User: This minibinder is modelled against a fungal elongation factor 1-gamma, possibly a single domain of it. How does it sit?

Target: MSFGKLYTYPKAPRSTMVLFVAKYNKLDVKICNAFPIKVYPEKGGVGDVYLSKFHTGKVPALETSDGFEVYESNAVAWFLAKQDPNTKLCGSNLKEETTVIRWASFTNYELLPPIMAWIQPIIGRAPTSPEILKEREEGCELTIRAIEKEIEGKKYLVGDTLTLADLFVASGLARGYQYVFTKSWAEKHPVVHEYYMSIRNDKDGIFDSILGPNIIRDEAGGTYPDYDGL

Starting binder: MSPEERAELLEILDELDAELAEPAAESDSDSDDTISFLAPNSDGDDVEQSFDSDDPEANELFELRNRVLFRLAGDDDDFWY

The predicted pose of the binder on its target:
């Protein structure tokens, strides 16, 4: 009997950490492909049935086999982590739990937006020029330096073990590595790069099973829509 | 994307959804042998559809469906969050 159903689309950036936790805890979660590109199905998106359960029409969203419905990647990942009653993924005390929650929020609201703003001109969704690309790269620097300051001299962001803080931040960074975080960028950010590589290659290839092989690009690039679901 | 291209992609999507909903043969396979996705039924309601993961023609149609949806999604600002 399955644990539940996760609504997502291939390589959705806010589903990566959710899928990781499901696999990490060995939960039998079934994927139902859903694209939140419009509110209504006549425009290629989700419709009234989905919206009656998941009111913002976005992914990831989880429906458990016993009827619990939850959306927002932070909440979904937390719920899946807590399916192991002895989990260390959520922190070991109130201060650590608070810090894990802060990093999950940081990923969705501080890390991904500037990365996506840099990606947009690369994939043809915004005007591009050398000056624009430089400005977009610089727009990520405050956020990257914040991660760097907190991880320097440590293996994990919170405590001495893997938590959702690491899973969220690594999942967010992975979007950058998909398009704009090149080998040259990594050379300029060795502390965060080494952290990313440590987490990304952890736990017997779980990230590889979600994102494919860990490849660091020579040049910024990529096309959208880019789907290799073969 | 021009309005003509978008309309054409939406027509292609409707055709792909109809073809994926047609049973080639009824299967008693459990849910582990199926691929699931949301698509509109005849009343326009989004419902879960599925096909046998071992059906090569259905897999080809589903791959094309994903490419059409990613193309359509490129115009949706909310998709990128």
């Amino acid at each position: 009997m399955s644990f539940g159903k996760l609504y997502t689309y291939p390589k959705a950036p806010r589903s990566t950490m959710v899928l990781f936790v499901a696999k990490y805890n060995k939960l039998d979660v079934k994927i139902c492909n859903a694209f939140p590109i419009k509110v209504y199905p006549e425009k290629g998106g989700v419709g009234d049935v989905y919206l009656s359960k998941f009111h913002t029409g976005k992914v990831p969203a989880l429906e458990t086999s016993d009827g619990f419905e939850v959306y927002e990647s932070n909440a979904v990942a937390w719920f899946l982590a807590k399916q192991d009653p002895n989990t260390k993924l959520c922190g070991s005390n109130l201060k650590e739990e608070t810090t894990v929650i802060r990093w999950a929020s940081f990923t969705n609201y501080e890390l991904l937006p500037p990365i996506m703003a840099w990606i947009q001109p690369i994939i043809g969704r915004a005007p591009t020029s050398p000056e624009i690309l430089k400005e977009r790269e610089e727009g990520c620097e405050l956020t990257i330096r914040a991660i760097e300051k907190e991880i320097e001299g440590k293996k994990y962001l919170v405590g001495d073990t893997l938590t959702l803080a690491d899973l969220f931040v690594a999942s967010g960074l992975a979007r950058g590595y998909q398009y704009v975080f090149t080998k040259s960028w990594a050379e300029k950010h060795p502390v965060v790069h080494e952290y990313y590589m440590s987490i990304r290659n952890d736990k017997d290839g779980i990230f590889d099973s979600i994102l494919g092989p860990n490849i660091i690009r020579d040049e910024a690039g990529g096309t959208y829509p880019d789907y290799d679901g073969l | 994307m021009s309005p003509e291209e978008r309309a054409e992609l939406l027509e292609i999507l409707d055709e792909l959804d109809a073809e994926l909903a047609e049973p080639a043969a009824e299967s008693d396979s459990d849910s582990d042998d199926t691929i699931s996705f949301l698509a509109p039924n005849s009343d326009g309601d989004d419902v879960e559809q599925s096909f046998d993961s071992d059906d090569p023609e259905a897999n080809e149609l589903f791959e094309l469906r994903n490419r059409v949806l990613f193309r359509l999604a490129g115009d949706d600002d909310d998709f990128w969050y």

Advisor: Every structure and binding outcome here is a computer prediction, not a measurement. The binder's first strand pairs with the backbone of target N33, its second strand lies by target K5 and V46, and its second helix covers target F35. Its tail reaches target R14, M116 and R125.

User: Take the binder changes S36M+L38Q+W80S. S36 and L38 pair with target N33, L38 also rests against target Y7, C32, A34 and Y50, and W80 meets target M116, I123, R125 and Y224.

Advisor: Predicted affinity falls sharply, and the binder shifts. The strand pairing survives, but Q38 loses target Y50 and S80 holds nothing steadily. Giving up two hydrophobic side chains probably contributes.

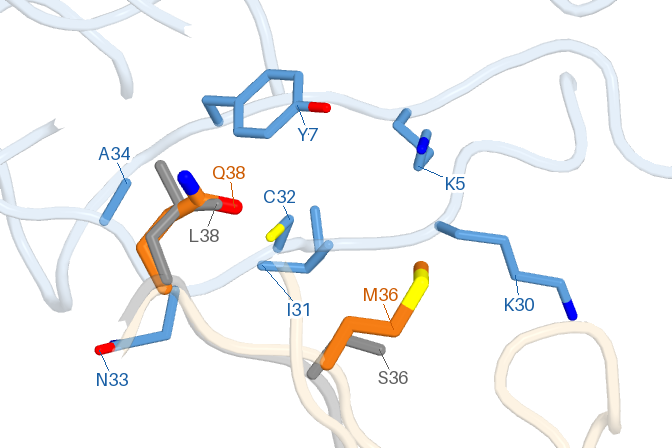
L38Q and S36M near target Y7, C32 and N33, with old side chains gray, new ones orange and target residues blue. Dashes in these pictures mark polar contacts in a single prediction; the text follows the consensus of the predictions, so the two can differ.

User: What about R6Q+E48R+L72M? Only E48 has steady contacts, touching target C32 and forming a salt bridge with target K5.

Advisor: This design is far less likely to bind, by the model, which cannot place it reliably. R48 would put a positive charge beside target K5, so repulsion is plausible.

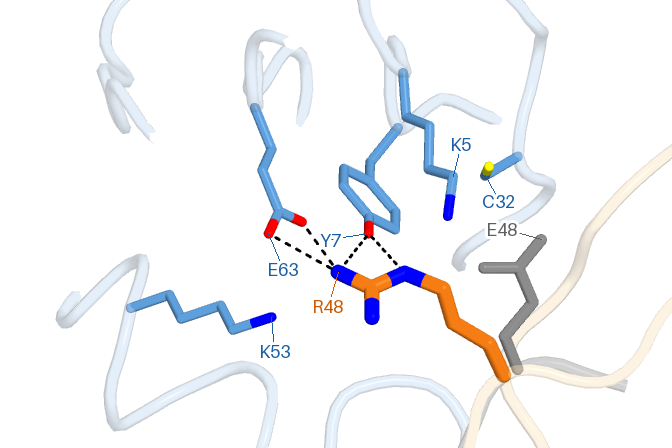
E48R near target K5, Y7 and C32.

User: And D46V+D76S+F79L? Binder D46 hydrogen-bonds to the backbone of target G47, V49 and Y50, D76 grazes target K38 and R125, and F79 lies on target Y9, F35 and P36.

Advisor: The combination is predicted to boost binding and becomes the baseline. Binder V46 gives up those hydrogen bonds but stays against target V46 and G47. L79 adds target V39 and a backbone hydrogen bond to target Y9, while binder R6 gains a salt bridge with target E42. Compact hydrophobic side chains may fit better, though no change is tested alone.

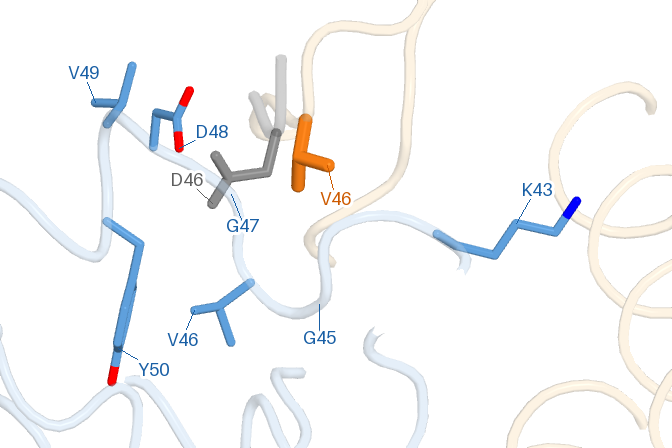
D46V beside target V46, G47, V49 and Y50.

User: How does L13F+E48K+L72F fare? The leucines only brush target Y40 and V39, respectively, and E48 pairs with target K5.

Advisor: Predicted binding drops steeply, with no dependable placement. This second charge reversal at 48 strengthens the suspicion that target K5 favors an acidic partner.

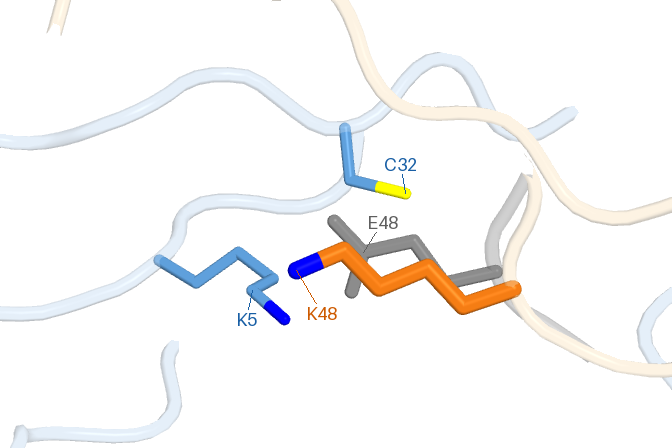
E48K laid onto the baseline's pose, beside target K5 and C32.

User: Consider D32G+F62Y+L69R. D32 forms a salt bridge with target K30, F62 touches target N33, and L69 sits on target F35 and Y40.

Advisor: These changes are predicted to diminish binding greatly. Y62 hydrogen-bonds to target N33, and R69 to the backbone of target F35 and G44, but the K30 bridge and binder R6's bonds disappear. A charge may suit this aromatic patch poorly.

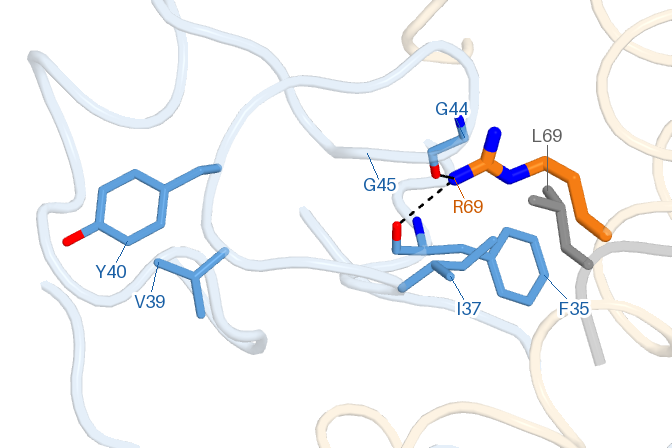
L69R near target F35, Y40 and G44.

User: What happens with N66H+A73M+Y81K? N66 touches target P10 and hydrogen-bonds to target N33, A73 meets target V39, and Y81 lies along target R14, L112, P113 and M116.

Advisor: Predicted affinity holds about level, so the baseline stays. H66 and M73 both reach target F35, while K81 keeps only a backbone hydrogen bond to target R14. Gains may offset losses.

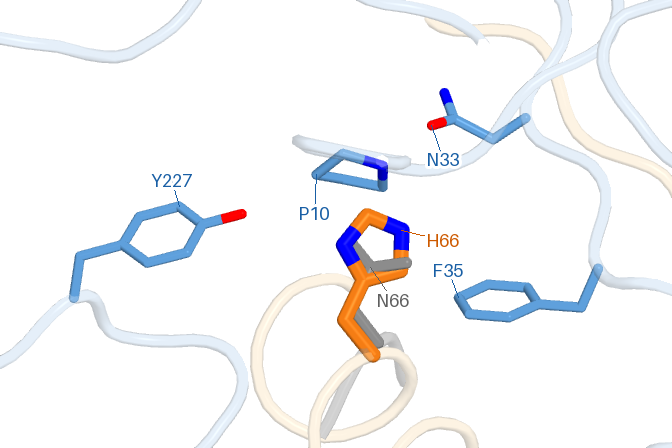
N66H near target P10, N33 and F35.

User: And L38M+D75Q+D78W? L38 nestles among target Y7, C32, A34, V46 and Y50, D75 skims target R125, and D78 forms a salt bridge with target K58.

Advisor: The model rates this design less likely to bind. M38 loses target A34, V46 and Y50, and W78 trades the bridge for target Y9, P36 and V39. Either loss could be responsible.

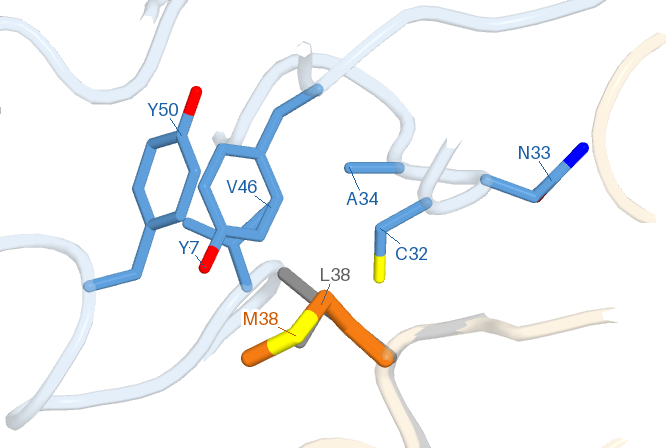
L38M among target Y7, C32, A34, V46 and Y50.

User: What of F37D+L69W+L72I? F37 rests on target N33, L69 on target F35 and Y40, and L72 just reaches target V39.

Advisor: Predicted affinity plunges, and no trustworthy pose emerges. Tryptophan might crowd the patch, or aspartate might unsettle the pairing strand.

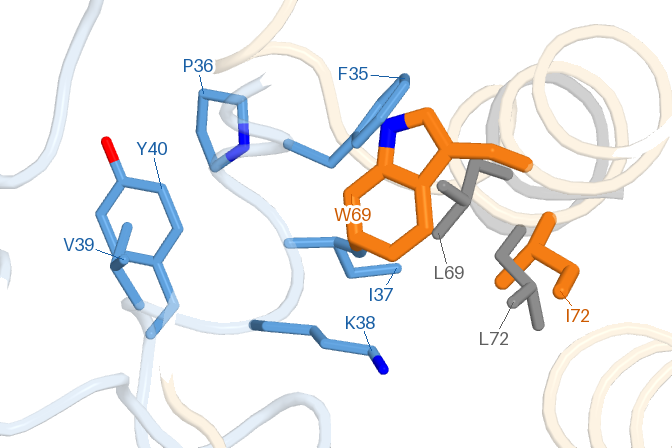
L69W and L72I near target F35, V39 and Y40.

User: Take D32S+L38F+F62I. D32 pairs with target K30, L38 occupies its site by target Y7 and Y50, and F62 touches target N33.

Advisor: Binding is predicted to weaken greatly. F38 keeps the leucine's neighbors but loses the backbone pairing with target N33, perhaps because the ring displaces the strand. The K30 salt bridge also goes, and I62 hardly reaches N33.

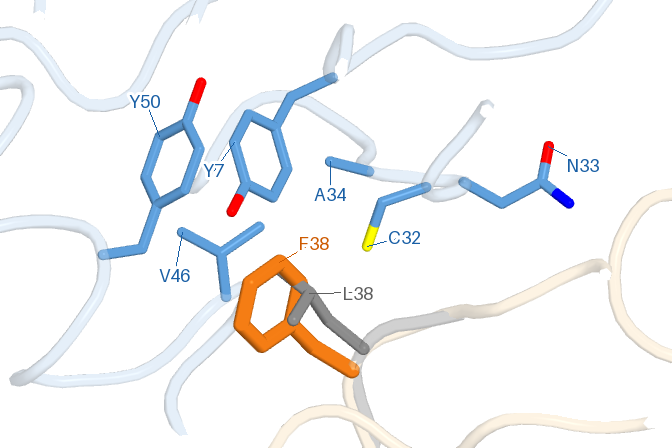
L38F near target Y7, N33 and Y50.

User: How about L38K+E63K+F70Y? L38 is in that same site, E63 grazes target Y227, and F70 contacts target Y9, P10, F35, P225 and Y227.

Advisor: By the model, binding becomes much less likely, and the placement is uncertain. Burying lysine in a hydrophobic site is a plausible cost, though the other changes may share the blame.

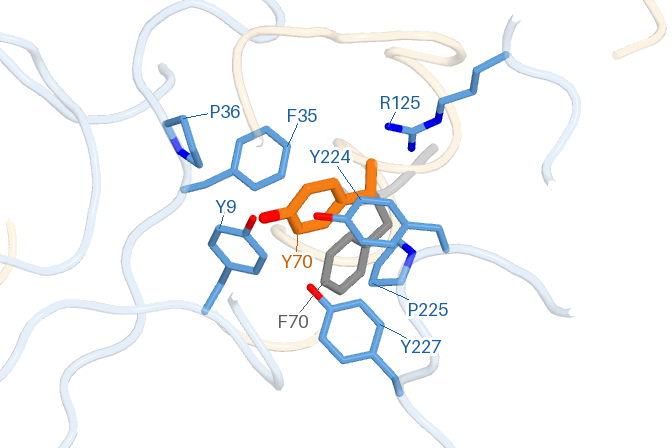
F70Y near target Y9, F35 and Y227.

User: And R6K+F37N+D77S? R6 bonds to target E42 and the backbone of target V39, F37 lies on target N33, and D77 has no lasting partner.

Advisor: The predicted loss of affinity is large. K6 meets target Y40 instead of making either bond, while N37 still touches target N33. Arginine's longer, forked side chain may be needed to span both partners.

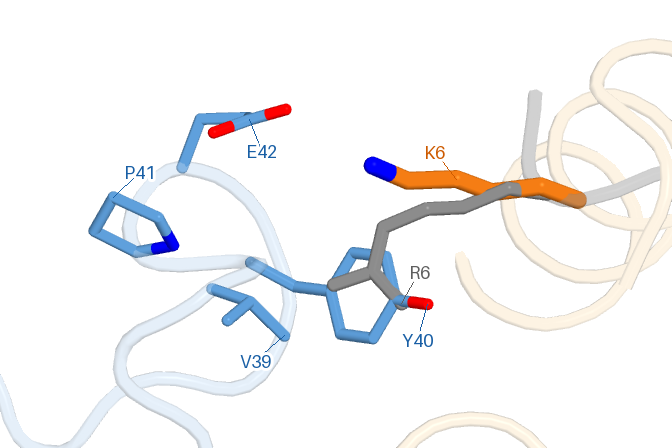
R6K near target V39, Y40 and E42.

User: What does L10E+V46Y+L72F do? L10 leans on target E42 and K43, binder V46 on target V46 and G47, and L72 brushes target V39.

Advisor: Predicted affinity falls. Y46 adds target G45 and F72 settles on target V39, but E10 loses both of the leucine's partners and binder R6 loses its salt bridge. A new acid near target E42 may be unwelcome.

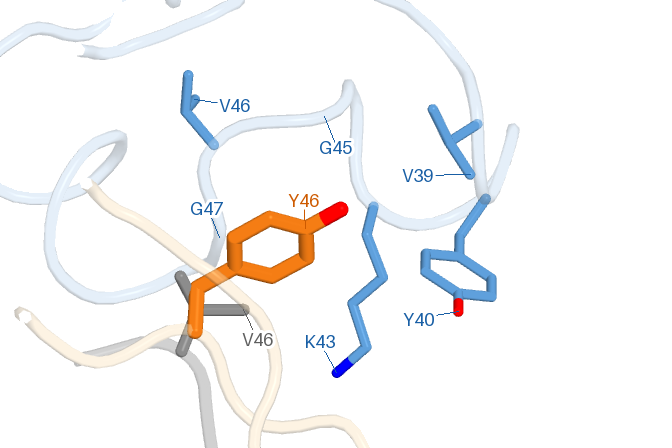
V46Y beside target G45, V46 and G47.

User: Consider N66V+A73G+G74A. N66 contacts target P10 and N33, A73 touches target V39, and G74's backbone hydrogen-bonds to target R125.

Advisor: Predicted affinity rises, and this design becomes the baseline. V66 keeps target P10, A74 keeps the R125 bond, and G73 nearly lets go of target V39. Binder L69 now reaches V39, and binder W80 gains a backbone hydrogen bond to target R175. The helix and tail may settle better, but the credit cannot be divided.

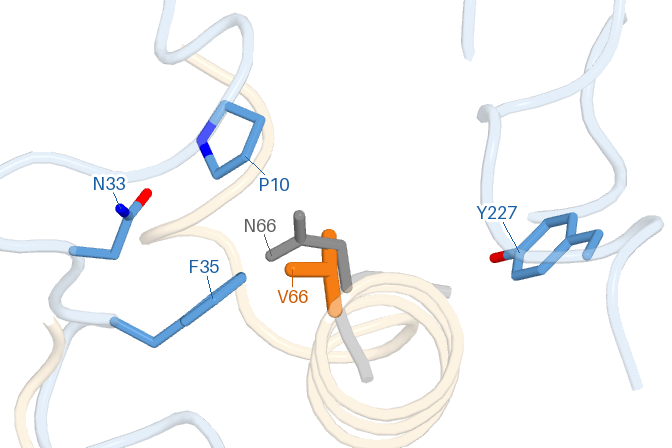
N66V near target P10, N33 and F35.

User: What about D77W+D78I+Y81V? The aspartates now form salt bridges with target R125 and K58, respectively, and Y81 covers target R14, L112, P113 and M116.

Advisor: This is predicted to diminish binding severely. W77 meets target Q120, I78 meets target K38, and V81 makes only glancing contact. Both bridges vanish, so this basic surface may favor an acidic tail.

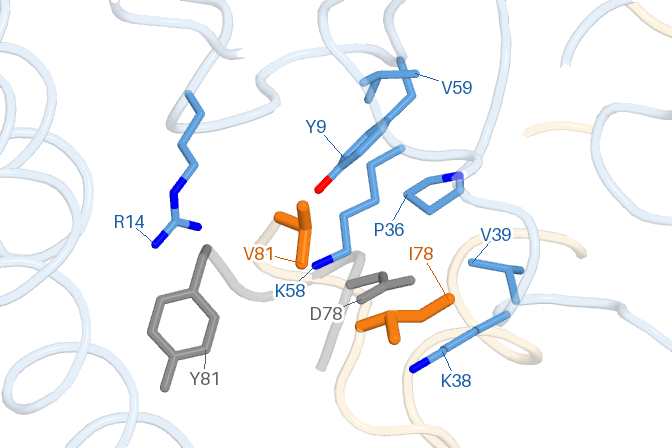
Y81V and D78I near target R14, K38 and K58.

User: And E8A+L69V+W80F? E8 has no steady partner, L69 touches target F35, V39 and Y40, and W80 lies among target M116, I123, R125 and Y224.

Advisor: Predicted binding is essentially unchanged, and the baseline stands. V69 retains target F35 and Y40, while F80 keeps the tryptophan's partners and adds target I119 and Q120. Smaller hydrophobic side chains apparently suffice.

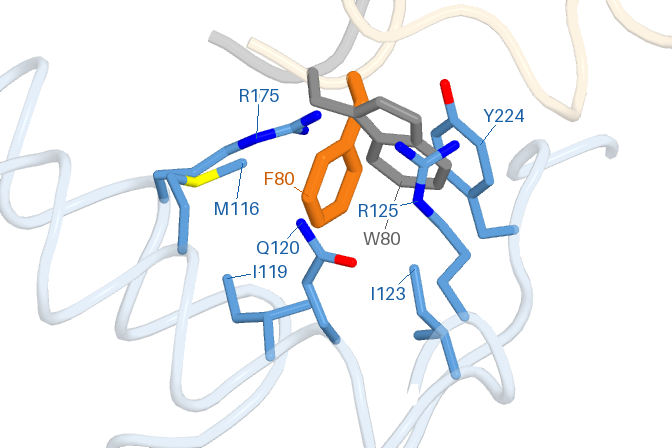
W80F among target M116, I123, R125 and Y224.

User: How does L69V+D77P+W80F compare? L69 and W80 start with those same contacts, and D77 pairs with target R125.

Advisor: The model finds it about as likely to bind as the baseline, which remains. P77 loses the salt bridge, suggesting it is dispensable. F80 now lies on target P13 and M116, so its placement seems variable.

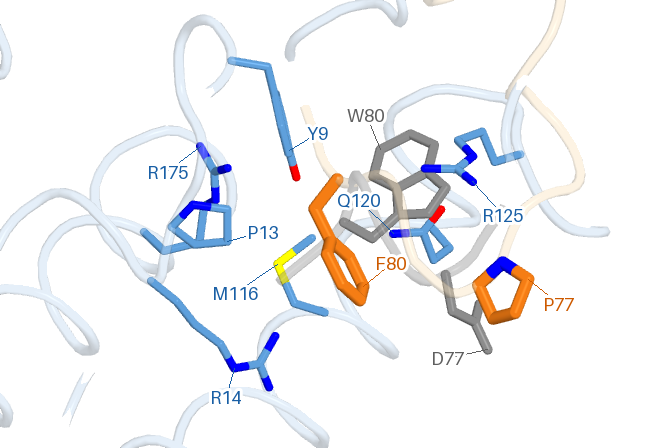
W80F and D77P near target P13, M116 and R125.

User: Which design is best overall, and what does this target want?

Advisor: The best carries D46V+D76S+F79L and N66V+A73G+G74A. It has a confidently modelled interface and is predicted to bind far better than the start.

Final binder: MSPEERAELLEILDELDAELAEPAAESDSDSDDTISFLAPNSDGDVVEQSFDSDDPEANELFELRVRVLFRLGADSDDLWY

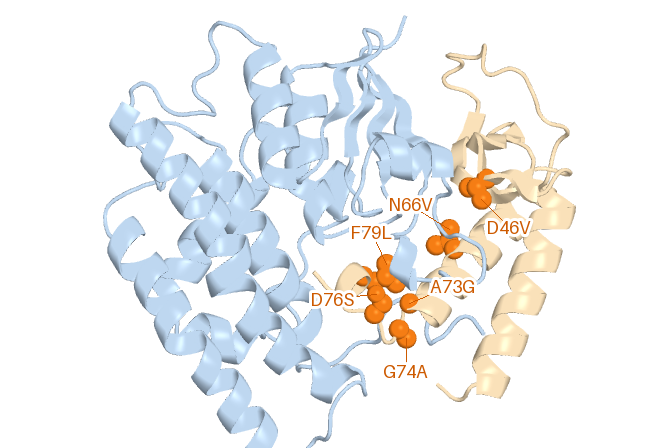
The final complex, with the target pale blue, the binder pale orange and side chains that differ from the start as orange spheres.

The predictions favor a binder strand paired with target N33, with leucine at binder 38 against target Y7 and Y50. They favor compact hydrophobic residues at binder 46, 66, 69 and 79, and an aromatic ring at 80 near target M116. Around these, they favor binder D32, E48 and D78 facing target K30, K5 and K58, and binder R6 and L10 by target E42.

Designs that replace L38, put a positive charge at 48, or place arginine or tryptophan at 69 all have lower predicted affinity. Because changes always come in groups, these preferences remain inferences.